# Shaping a nanobody against a DUF4440 protein

A histidine sits on a loop of the target, a DUF4440 domain-containing protein from Actinomycetes, offering a ring that can both pack and form hydrogen bonds. The site also holds leucines, aromatic residues and arginines. All structures and binding outcomes here come from computational prediction, not measurement.

Target sequence: MADSDELLALEHDGWQALCRGTGAAHYGRLMTDDGLMVLAHGLVLDRAAVVASLDQAPPWDTYQIHDERLVEGVPGATALVYTARATRAGERPFVALMSSLYVRRDGELRLALYQQTPIPGDTDQGAGTHTRRCSFLPAR

Starting nanobody: EVQLVESGGGLVQPGRSLTLSCAASGFTSNADAMGWYRQAPGKQRELVAAISSFVIYYADSVKGRFTISRDNAKNSIYLQMNSLRPEDTALYYCAAYQYSSIPYYWGQGTQVTVSS

Predicted complex (target, then binder):
Amino acid sequence: MADSDELLALEHDGWQALCRGTGAAHYGRLMTDDGLMVLAHGLVLDRAAVVASLDQAPPWDTYQIHDERLVEGVPGATALVYTARATRAGERPFVALMSSLYVRRDGELRLALYQQTPIPGDTDQGAGTHTRRCSFLPAR
Amino acid sequence: EVQLVESGGGLVQPGRSLTLSCAASGFTSNADAMGWYRQAPGKQRELVAAISSFVIYYADSVKGRFTISRDNAKNSIYLQMNSLRPEDTALYYCAAYQYSSIPYYWGQGTQVTVSS
């Protein structure tokens, strides 16, 4: 049985991995064999493609999660929906509604579907709830 | 008005390299995602490479040979195409996406022809 705090912790773990440049390894372990990421610009990536594609992207500097909601549709599958805001120097903030569907496989929560729905403009100001900053080492 | 202008196409022999460029203008800020598509005669348009804030993507057929890069100061992307093969022959299109806009924006395309 998954609850909101457990799924939120998994989402924070994922965003922290993206901050540290370890997202490829993280999602490679977390995603189910048939898992998909559906990204804001229209790409649908399977697990292998996610691993390869995240390995190419630079780390995030900061991220925030807020307005999380739990969706319990059927036994054994639970989704967390939330707003994410992530920033990196020299770029506009990434802002999207996130949907992460988790299933339990062999007692472990695994990510089956990861979907981004982009939010137009700067309509979200961050609520502070469940906000976390990435850990940073000094850049060269 | 938003414009995407591709350049760098041409006729080359197999094994050679080309660099495609795409300059974007008319956006109020940098595009959220940009990429290269290609369409060979009689085929559907396919995504070759894309770069966004979240991922850099390559089609399986070009991994290890093609590299996409982005210069945010110039609002431009590039496609370095190495070890070109005849099956890379296509009209190559630049595309851009702005999350605050509904449609993808498309360039007019630049022809790449790889033949012996």
């Amino acid at each position: 049985m998954a609850d909101s705090d457990e799924l939120l912790a998994l989402e924070h773990d994922g965003w922290q991995a993206l901050c540290r440049g370890t997202g490829a390894a993280h999602y490679g372990r977390l995603m189910t064999d048939d898992g998909l990421m559906v990204l804001a610009h229209g790409l649908v990536l399977d697990r292998a493609a996610v691993v390869a594609s995240l390995d190419q992207a630079p780390p995030w500097d900061t991220y925030q999660i807020h307005d999380e909601r739990l969706v319990e549709g059927v036994p054994g599958a639970t989704a967390l929906v939330y707003t994410a805001r992530a920033t990196r120097a020299g770029e506009r903030p990434f802002v999207a509604l996130m949907s992460s569907l988790y299933v339990r496989r062999d007692g472990e929560l695994r990510l089956a579907l990861y979907q981004q729905t982009p939010i137009p403009g700067d309509t979200d100001q961050g609520a502070g709830t469940h906000t976390r900053r990435c850990s940073f080492l000094p850049a060269r | 008005e938003v414009q995407l202008v591709e350049s760098g196409g041409g006729l080359v022999q197999p094994g050679r390299s080309l660099t495609l460029s795409c300059a974007a203008s008319g956006f109020t800020s940098n595009a959220d995602a940009m990429g290269w598509y290609r369409q060979a005669p009689g085929k559907q348009r396919e995504l070759v490479a894309a770069i966004s804030s979240f991922v850099i993507y390559y089609a399986d057929s070009v991994k290890g040979r093609f590299t996409i890069s982005r210069d945010n100061a110039k609002n431009s992307i590039y496609l370095q195409m190495n070890s070109l093969r005849p099956e890379d022959t296509a009209l190559y299109y630049c595309a851009a996406y702005q999350y605050s806009s509904i449609p993808y924006y498309w360039g007019q395309g630049t022809q790449v022809t790889v033949s012996s």

Numbering is sequential along each chain, with no antibody scheme. Target residues are always marked as such; all others belong to the binder.

At the start, CDR1 meets target R92, while A33, S52, Y97 and Y104 surround the histidine, target H41. In CDR2, F54 lies against target W15, L18, L39, L54 and Y114. Each variant is built on and compared with the current lead, the best design so far.

## 1. S53D+Y99N

What happens to predicted binding with S53D+Y99N? It decreases.

In the current lead, S53 of CDR2 rests on target W60 and makes a backbone hydrogen bond to target R88, while Y99 of CDR3 touches target A40 and P118. The variant has no reliable pose, so either the added charge or the lost ring could be responsible.

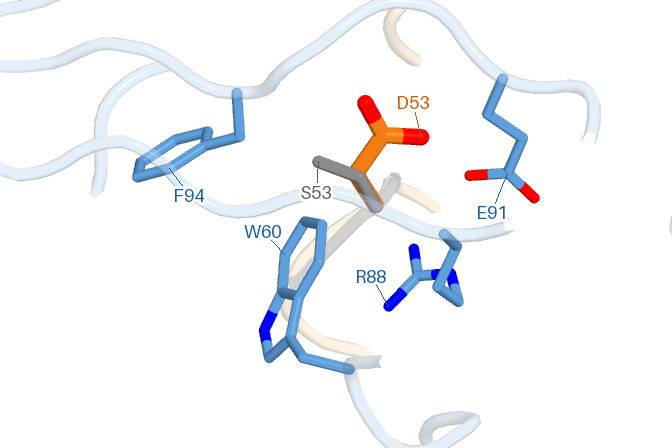
S53D with target W60, R88, E91 and F94, showing the old side chain in gray, the new in orange and target residues in blue. Dashes in these pictures mark polar contacts in a single prediction; only those that persist from model to model count as bonds in the text.

## 2. Y57L+Y99F

Is Y57L+Y99F predicted to outperform the current lead? No, it underperforms.

Y57 of CDR2 covers target L43 and L45, and Y99 meets target A40 and P118. The mutations remove a ring from the first and a hydroxyl from the second. The resulting complex is too uncertain to show which loss matters.

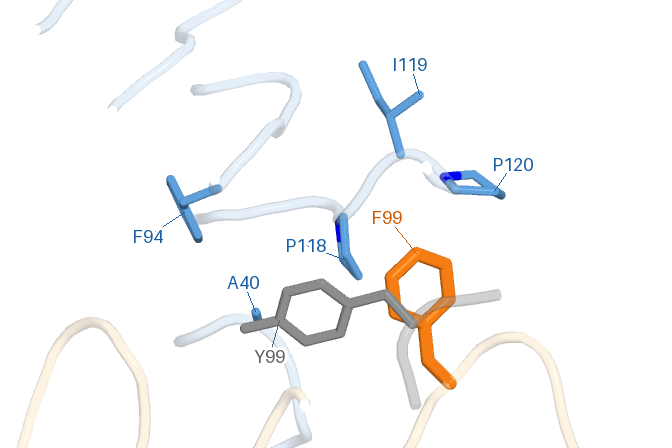
Y99F beside target A40, F94, P118, I119 and P120.

## 3. S29H+Y97F+Q98P

Does S29H+Y97F+Q98P bring a gain in modelled affinity? Yes, and it becomes the current lead.

In CDR1, H29 still touches target R92 but lacks the serine's hydrogen bond. In CDR3, F97 keeps a ring against target H41, and P98 gives up a marginal contact with target R92. Y104 also loses its hydrogen bond to the target H41 backbone. These contacts do not explain the gain; proline may stiffen the loop, but no mutation is tested alone.

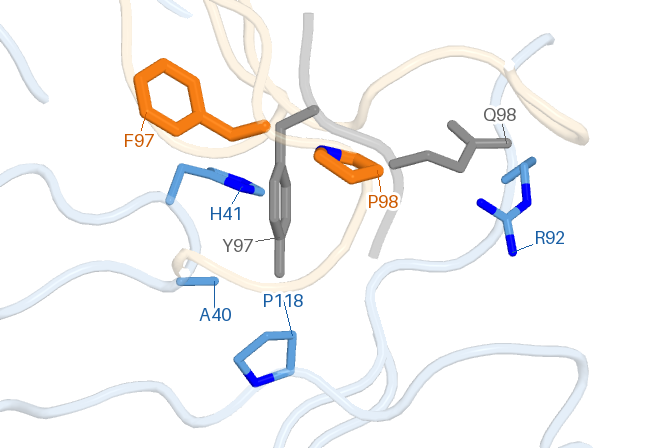
Y97F+Q98P with target A40, H41, R92 and P118.

## 4. F54M+S101T

Is F54M+S101T computed to be affinity-enhancing, affinity-reducing or neutral? Strongly affinity-reducing.

F54 occupies the hydrophobic pocket around target W15 and L18, and S101 of CDR3 forms a backbone-to-backbone hydrogen bond with target A40. The variant cannot be placed with confidence. Losing the ring is a plausible cause, though threonine could also disturb CDR3.

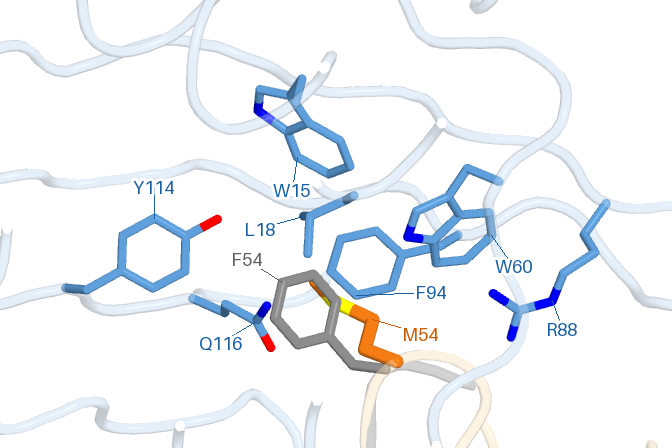
F54M among target W15, L18, W60, F94 and Y114.

## 5. S53P

What affinity change is expected from S53P? An increase, so the mutation is carried forward.

Proline keeps the serine's contact with target W60 and the backbone hydrogen bond to target R88, and adds packing against target H41. Next door, F54 now also reaches target F94 and Q116. Proline restricts the backbone, which may hold CDR2 in a shape that seats F54 more fully.

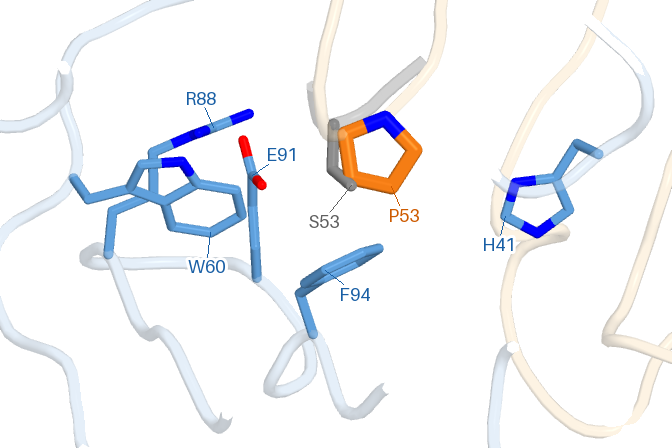
S53P beside target H41, W60, R88 and F94.

## 6. V55I

How does V55I fare against the current lead in the prediction? It fares worse.

V55 of CDR2 touches target L39, S53 and L54. Isoleucine trades target S53 for target L43, while D32 and P53 both stop packing against target H41. One extra carbon seems enough to shift the binder in a snug spot.

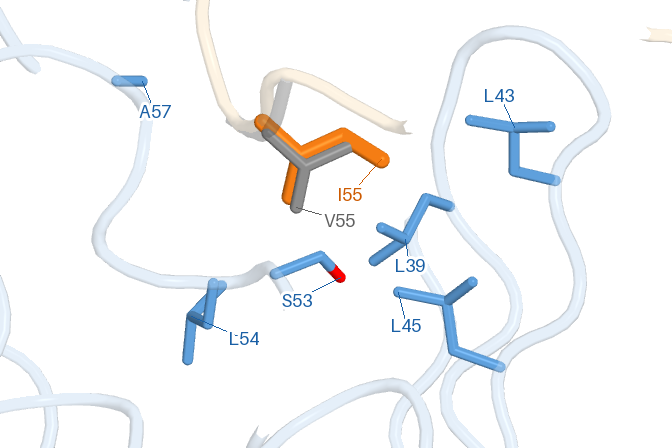
V55I among target L39, L43, S53 and L54.

## 7. Y99V

If Y99V is introduced, what happens to modelled binding? It falls sharply.

In the current lead, Y99 spreads over target R92, I119 and P120. With valine, no dependable pose emerges. A short, branched side chain probably cannot span these target residues as the long aromatic one does.

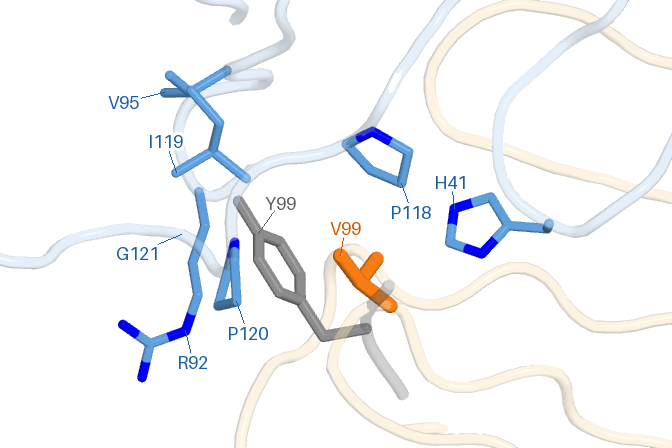
Y99V near target R92, P118, I119 and P120.

## 8. A33Y+V55I

Does A33Y+V55I beat the current lead in predicted binding? No, it falls short.

Y33 of CDR1 touches target H41, as alanine does. I55 retains the valine's partners and adds target L43, but F54 loses target F94. Since V55I is unfavorable alone, it may account for the decline, leaving the effect of A33Y unclear.

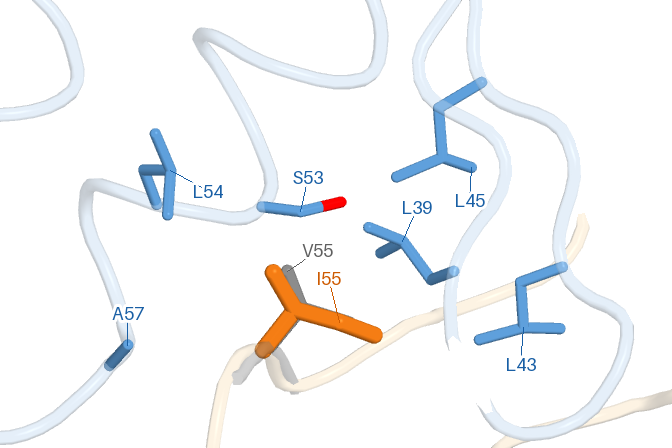
V55I with target L39, L43, L45, S53 and L54.

## 9. H29E+V55M+F97N

Does H29E+V55M+F97N raise computed affinity? No, it reduces it greatly.

Three contact points change together: H29 on target R92, V55 on target L39, S53 and L54, and F97 on target H41. The variant finds no convincing placement. Glutamate could in principle pair with the arginine, but a longer side chain at 55 or the missing ring at 97 may outweigh any benefit.

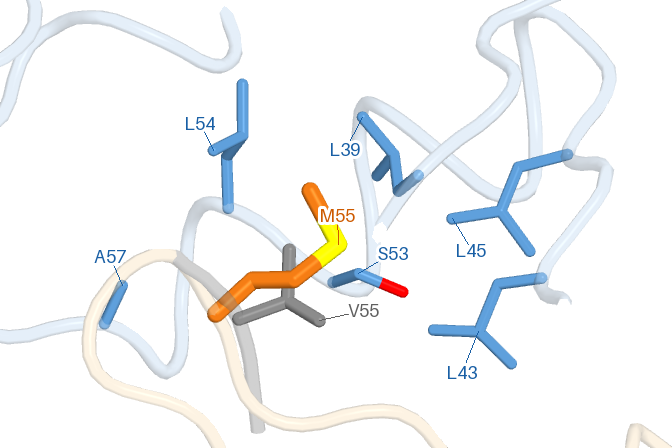
V55M among target L39, L45, S53 and L54.

## 10. F54M

Does the prediction class F54M as enhancing, reducing or neutral for affinity? Reducing, by a wide margin.

F54 now contacts target W15, L18, L39, L54, W60, F94, Y114 and Q116. Methionine alone is enough to leave the pose unresolved. Hydrophobicity therefore seems insufficient here: this aromatic-rich pocket appears to prefer the flat, rigid shape of phenylalanine.

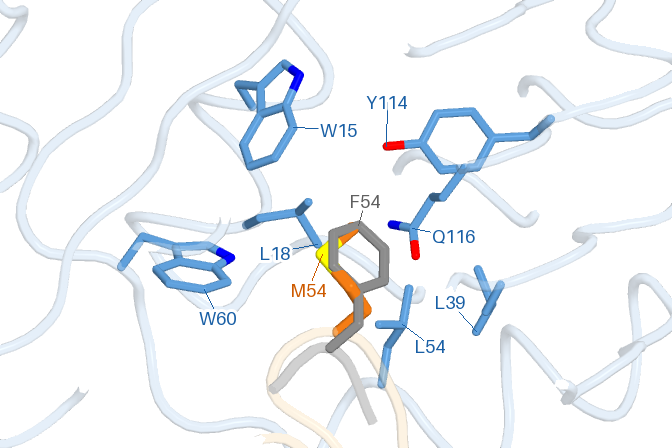
F54M surrounded by target W15, L18, L39, W60 and Y114.

## 11. P53Y

What is the expected affinity change for P53Y? A large decrease.

P53 fits against target H41 and W60, with its backbone bonded to target R88. The tyrosine variant yields no trustworthy complex. It removes proline's constraint and adds considerable bulk, either of which could unseat CDR2.

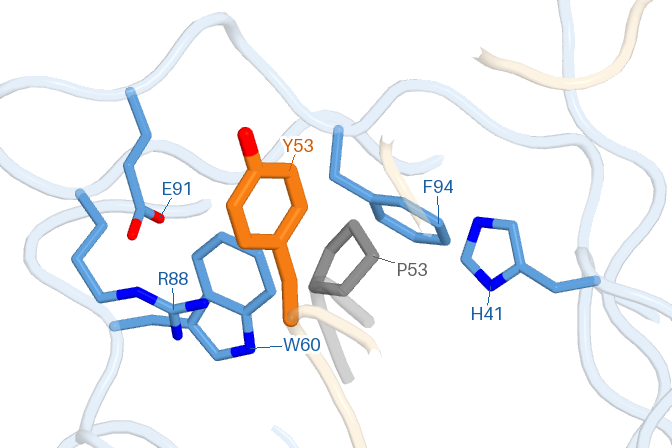
P53Y beside target H41, W60, R88 and F94.

## 12. A33Q+Y99M+S100I

How does A33Q+Y99M+S100I compare with the current lead? It is predicted to fare far worse.

Beforehand, A33 touches target H41, Y99 lies on target R92, I119 and P120, and S100 only grazes target P118 and P120. Afterward, the binding geometry is uncertain. Losing Y99 is a reasonable suspect, given Y99V, but the other mutations may contribute.

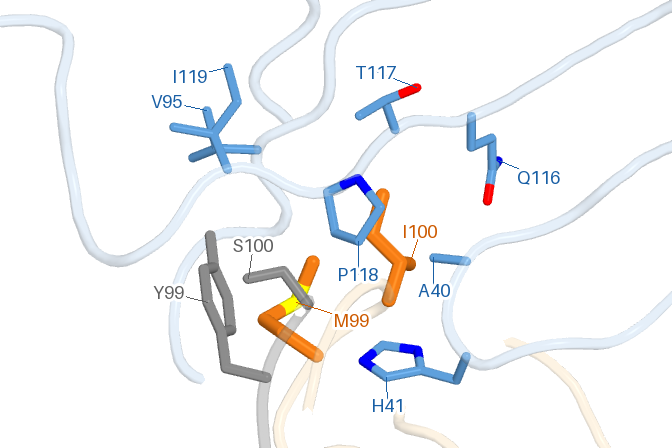
Y99M+S100I, with the variant laid onto the earlier design's pose, near target A40, H41, P118 and I119.

## 13. S52Y+F97S

What does S52Y+F97S do to predicted binding? It lowers it steeply.

S52 of CDR2 makes only faint contact with target A57, whereas F97 leans on target H41. No reliable arrangement is found for the variant. Tyrosine may crowd the interface, and serine may leave the target histidine uncovered; the two effects cannot be separated.

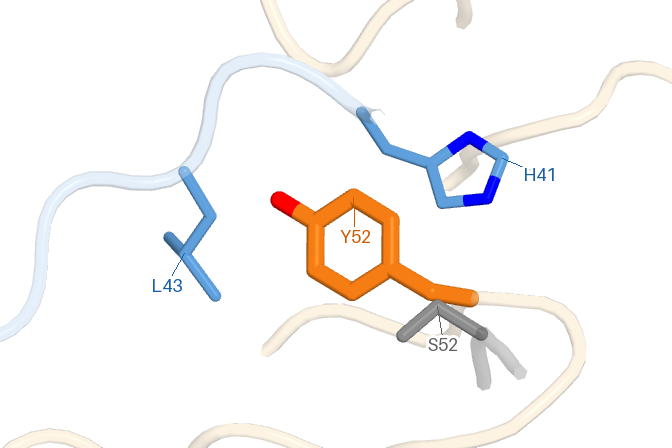
S52Y next to target H41 and L43.

## 14. F54Y+I56L+Y57W

Is F54Y+I56L+Y57W expected to bind better than the current lead? No, it underperforms badly.

All three positions lie in CDR2: F54 fills the pocket, I56 touches target Q56, and Y57 touches target L45. The variant's contacts cannot be read with confidence. Burying a hydroxyl at 54 without a partner could be costly, as could reshaping its neighbors.

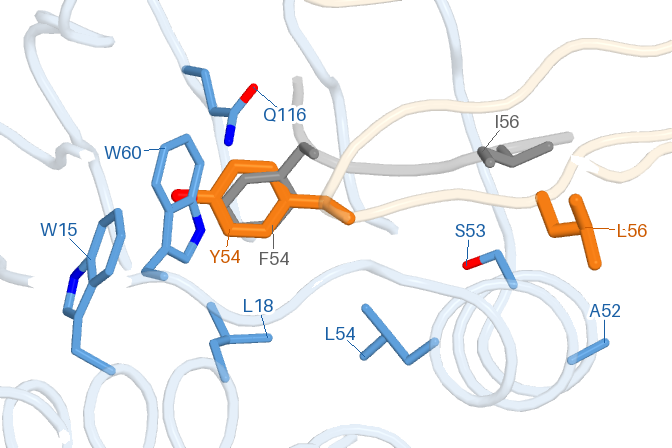
F54Y+I56L with target W15, L18, S53, L54 and W60.

## 15. D32G+S100D

Does D32G+S100D improve modelled affinity? No, it reduces it.

D32 of CDR1 forms a salt bridge with target R92, and both packs against and hydrogen bonds to target H41. Glycine retains only a glancing touch on that histidine. Position 100 stays peripheral, with aspartate just brushing target P120. The lost D32 interactions are the likelier cause, although D32G is not tested alone.

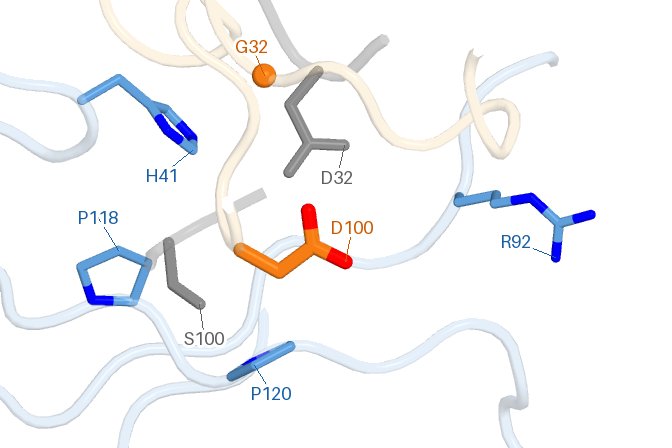
D32G+S100D with target H41, R92, P118 and P120.

## 16. S52D+P103R

Is the predicted effect of S52D+P103R enhancing, reducing or neutral? Affinity-enhancing, and both mutations join the current lead.

Where serine merely skims target A57, D52 hydrogen bonds to target H41, a natural partner for a carboxylate. Y104 also regains its bond to that histidine's backbone. Position 103 in CDR3 has no stable target contact before or after, which points toward D52, though removing the proline could help indirectly.

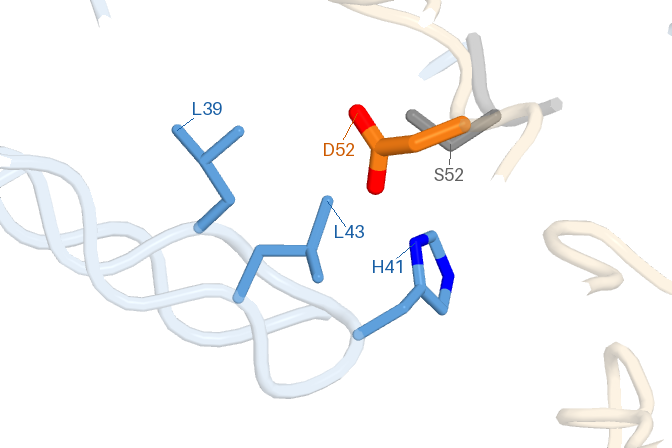
S52D beside target L39, H41 and L43.

## 17. A31P+A33Y

What change in affinity is expected for A31P+A33Y? An increase, making this variant the current lead.

Y33 keeps alanine's contact with target H41 and extends to target L43, while P31 drops a faint contact with target R92. Two hydrogen bonds disappear: N30's backbone to target R92, and D52 to target H41. Broader packing or a stiffer CDR1 may compensate. A33Y also appears in the unfavorable variant 8, so its context seems to matter.

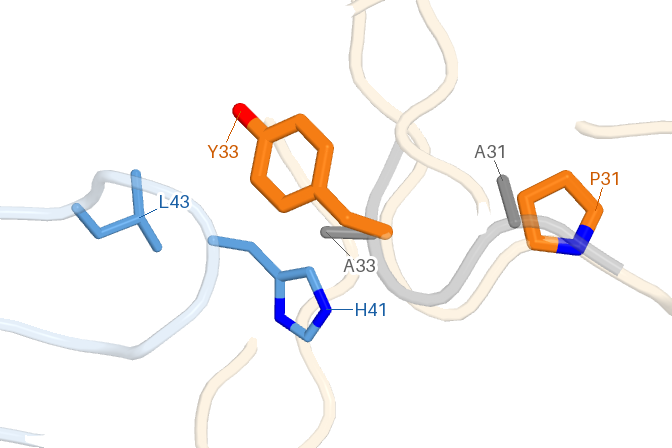
A31P+A33Y with target H41 and L43.

## 18. H29Q+F54W+S100Y

How does H29Q+F54W+S100Y fare in modelled binding? Worse than the current lead.

Q29 keeps a hydrogen bond to target R92 but loses the histidine's packing there. W54 gains target L39, M98 and Y114 while losing target W60, and Y100 gives up the serine's slight contact with target G121. The larger ring at 54 may strain the pocket despite touching more of it, but the other mutations could also explain the decline.

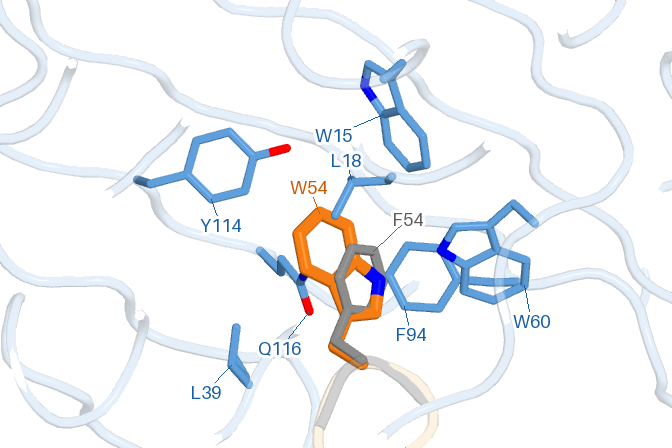
F54W among target W15, L18, L39, W60, F94 and Y114.

## The best design and what the target favors

The best design is variant 17, carrying S29H+A31P+A33Y+S52D+S53P+Y97F+Q98P+P103R. It is predicted to bind far better than the start, with moderate confidence in its interface.

Final sequence: EVQLVESGGGLVQPGRSLTLSCAASGFTHNPDYMGWYRQAPGKQRELVAAIDPFVIYYADSVKGRFTISRDNAKNSIYLQMNSLRPEDTALYYCAAFPYSSIRYYWGQGTQVTVSS

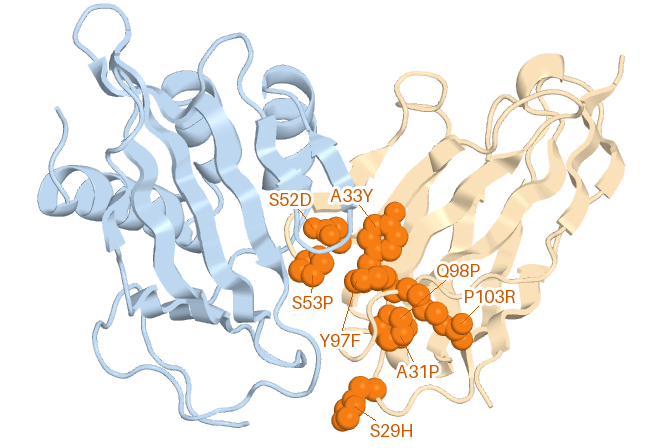
The whole final complex, with the target in pale blue, the binder in pale orange and side chains that differ from the start as orange spheres.

The predictions favor a closely fitted CDR2. That means phenylalanine at 54 against target W15, L18, W60, F94 and Q116, proline at 53, and a compact valine at 55 among the target's leucines. I56 and Y57 extend this surface to target Q56 and L45.

Around target H41, they favor aromatic packing from Y33 and F97, with hydrogen bonds from D32 and Y104 and an aspartate at 52 beside target L43. Target R92 is met by H29 and by the long aromatic Y99. Prolines at 31 and 98 accompany gains, although, like every retained mutation except S53P, they are tested only in combination.

The clearest things to avoid are methionine at 54, tyrosine at 53, valine at 99 and, less severely, isoleucine at 55, each of which lowers predicted affinity alone. Combined mutations also caution against removing the acid at 32 or the ring at 97. In this site, the predictions appear to reward matching shape more than added hydrophobic bulk.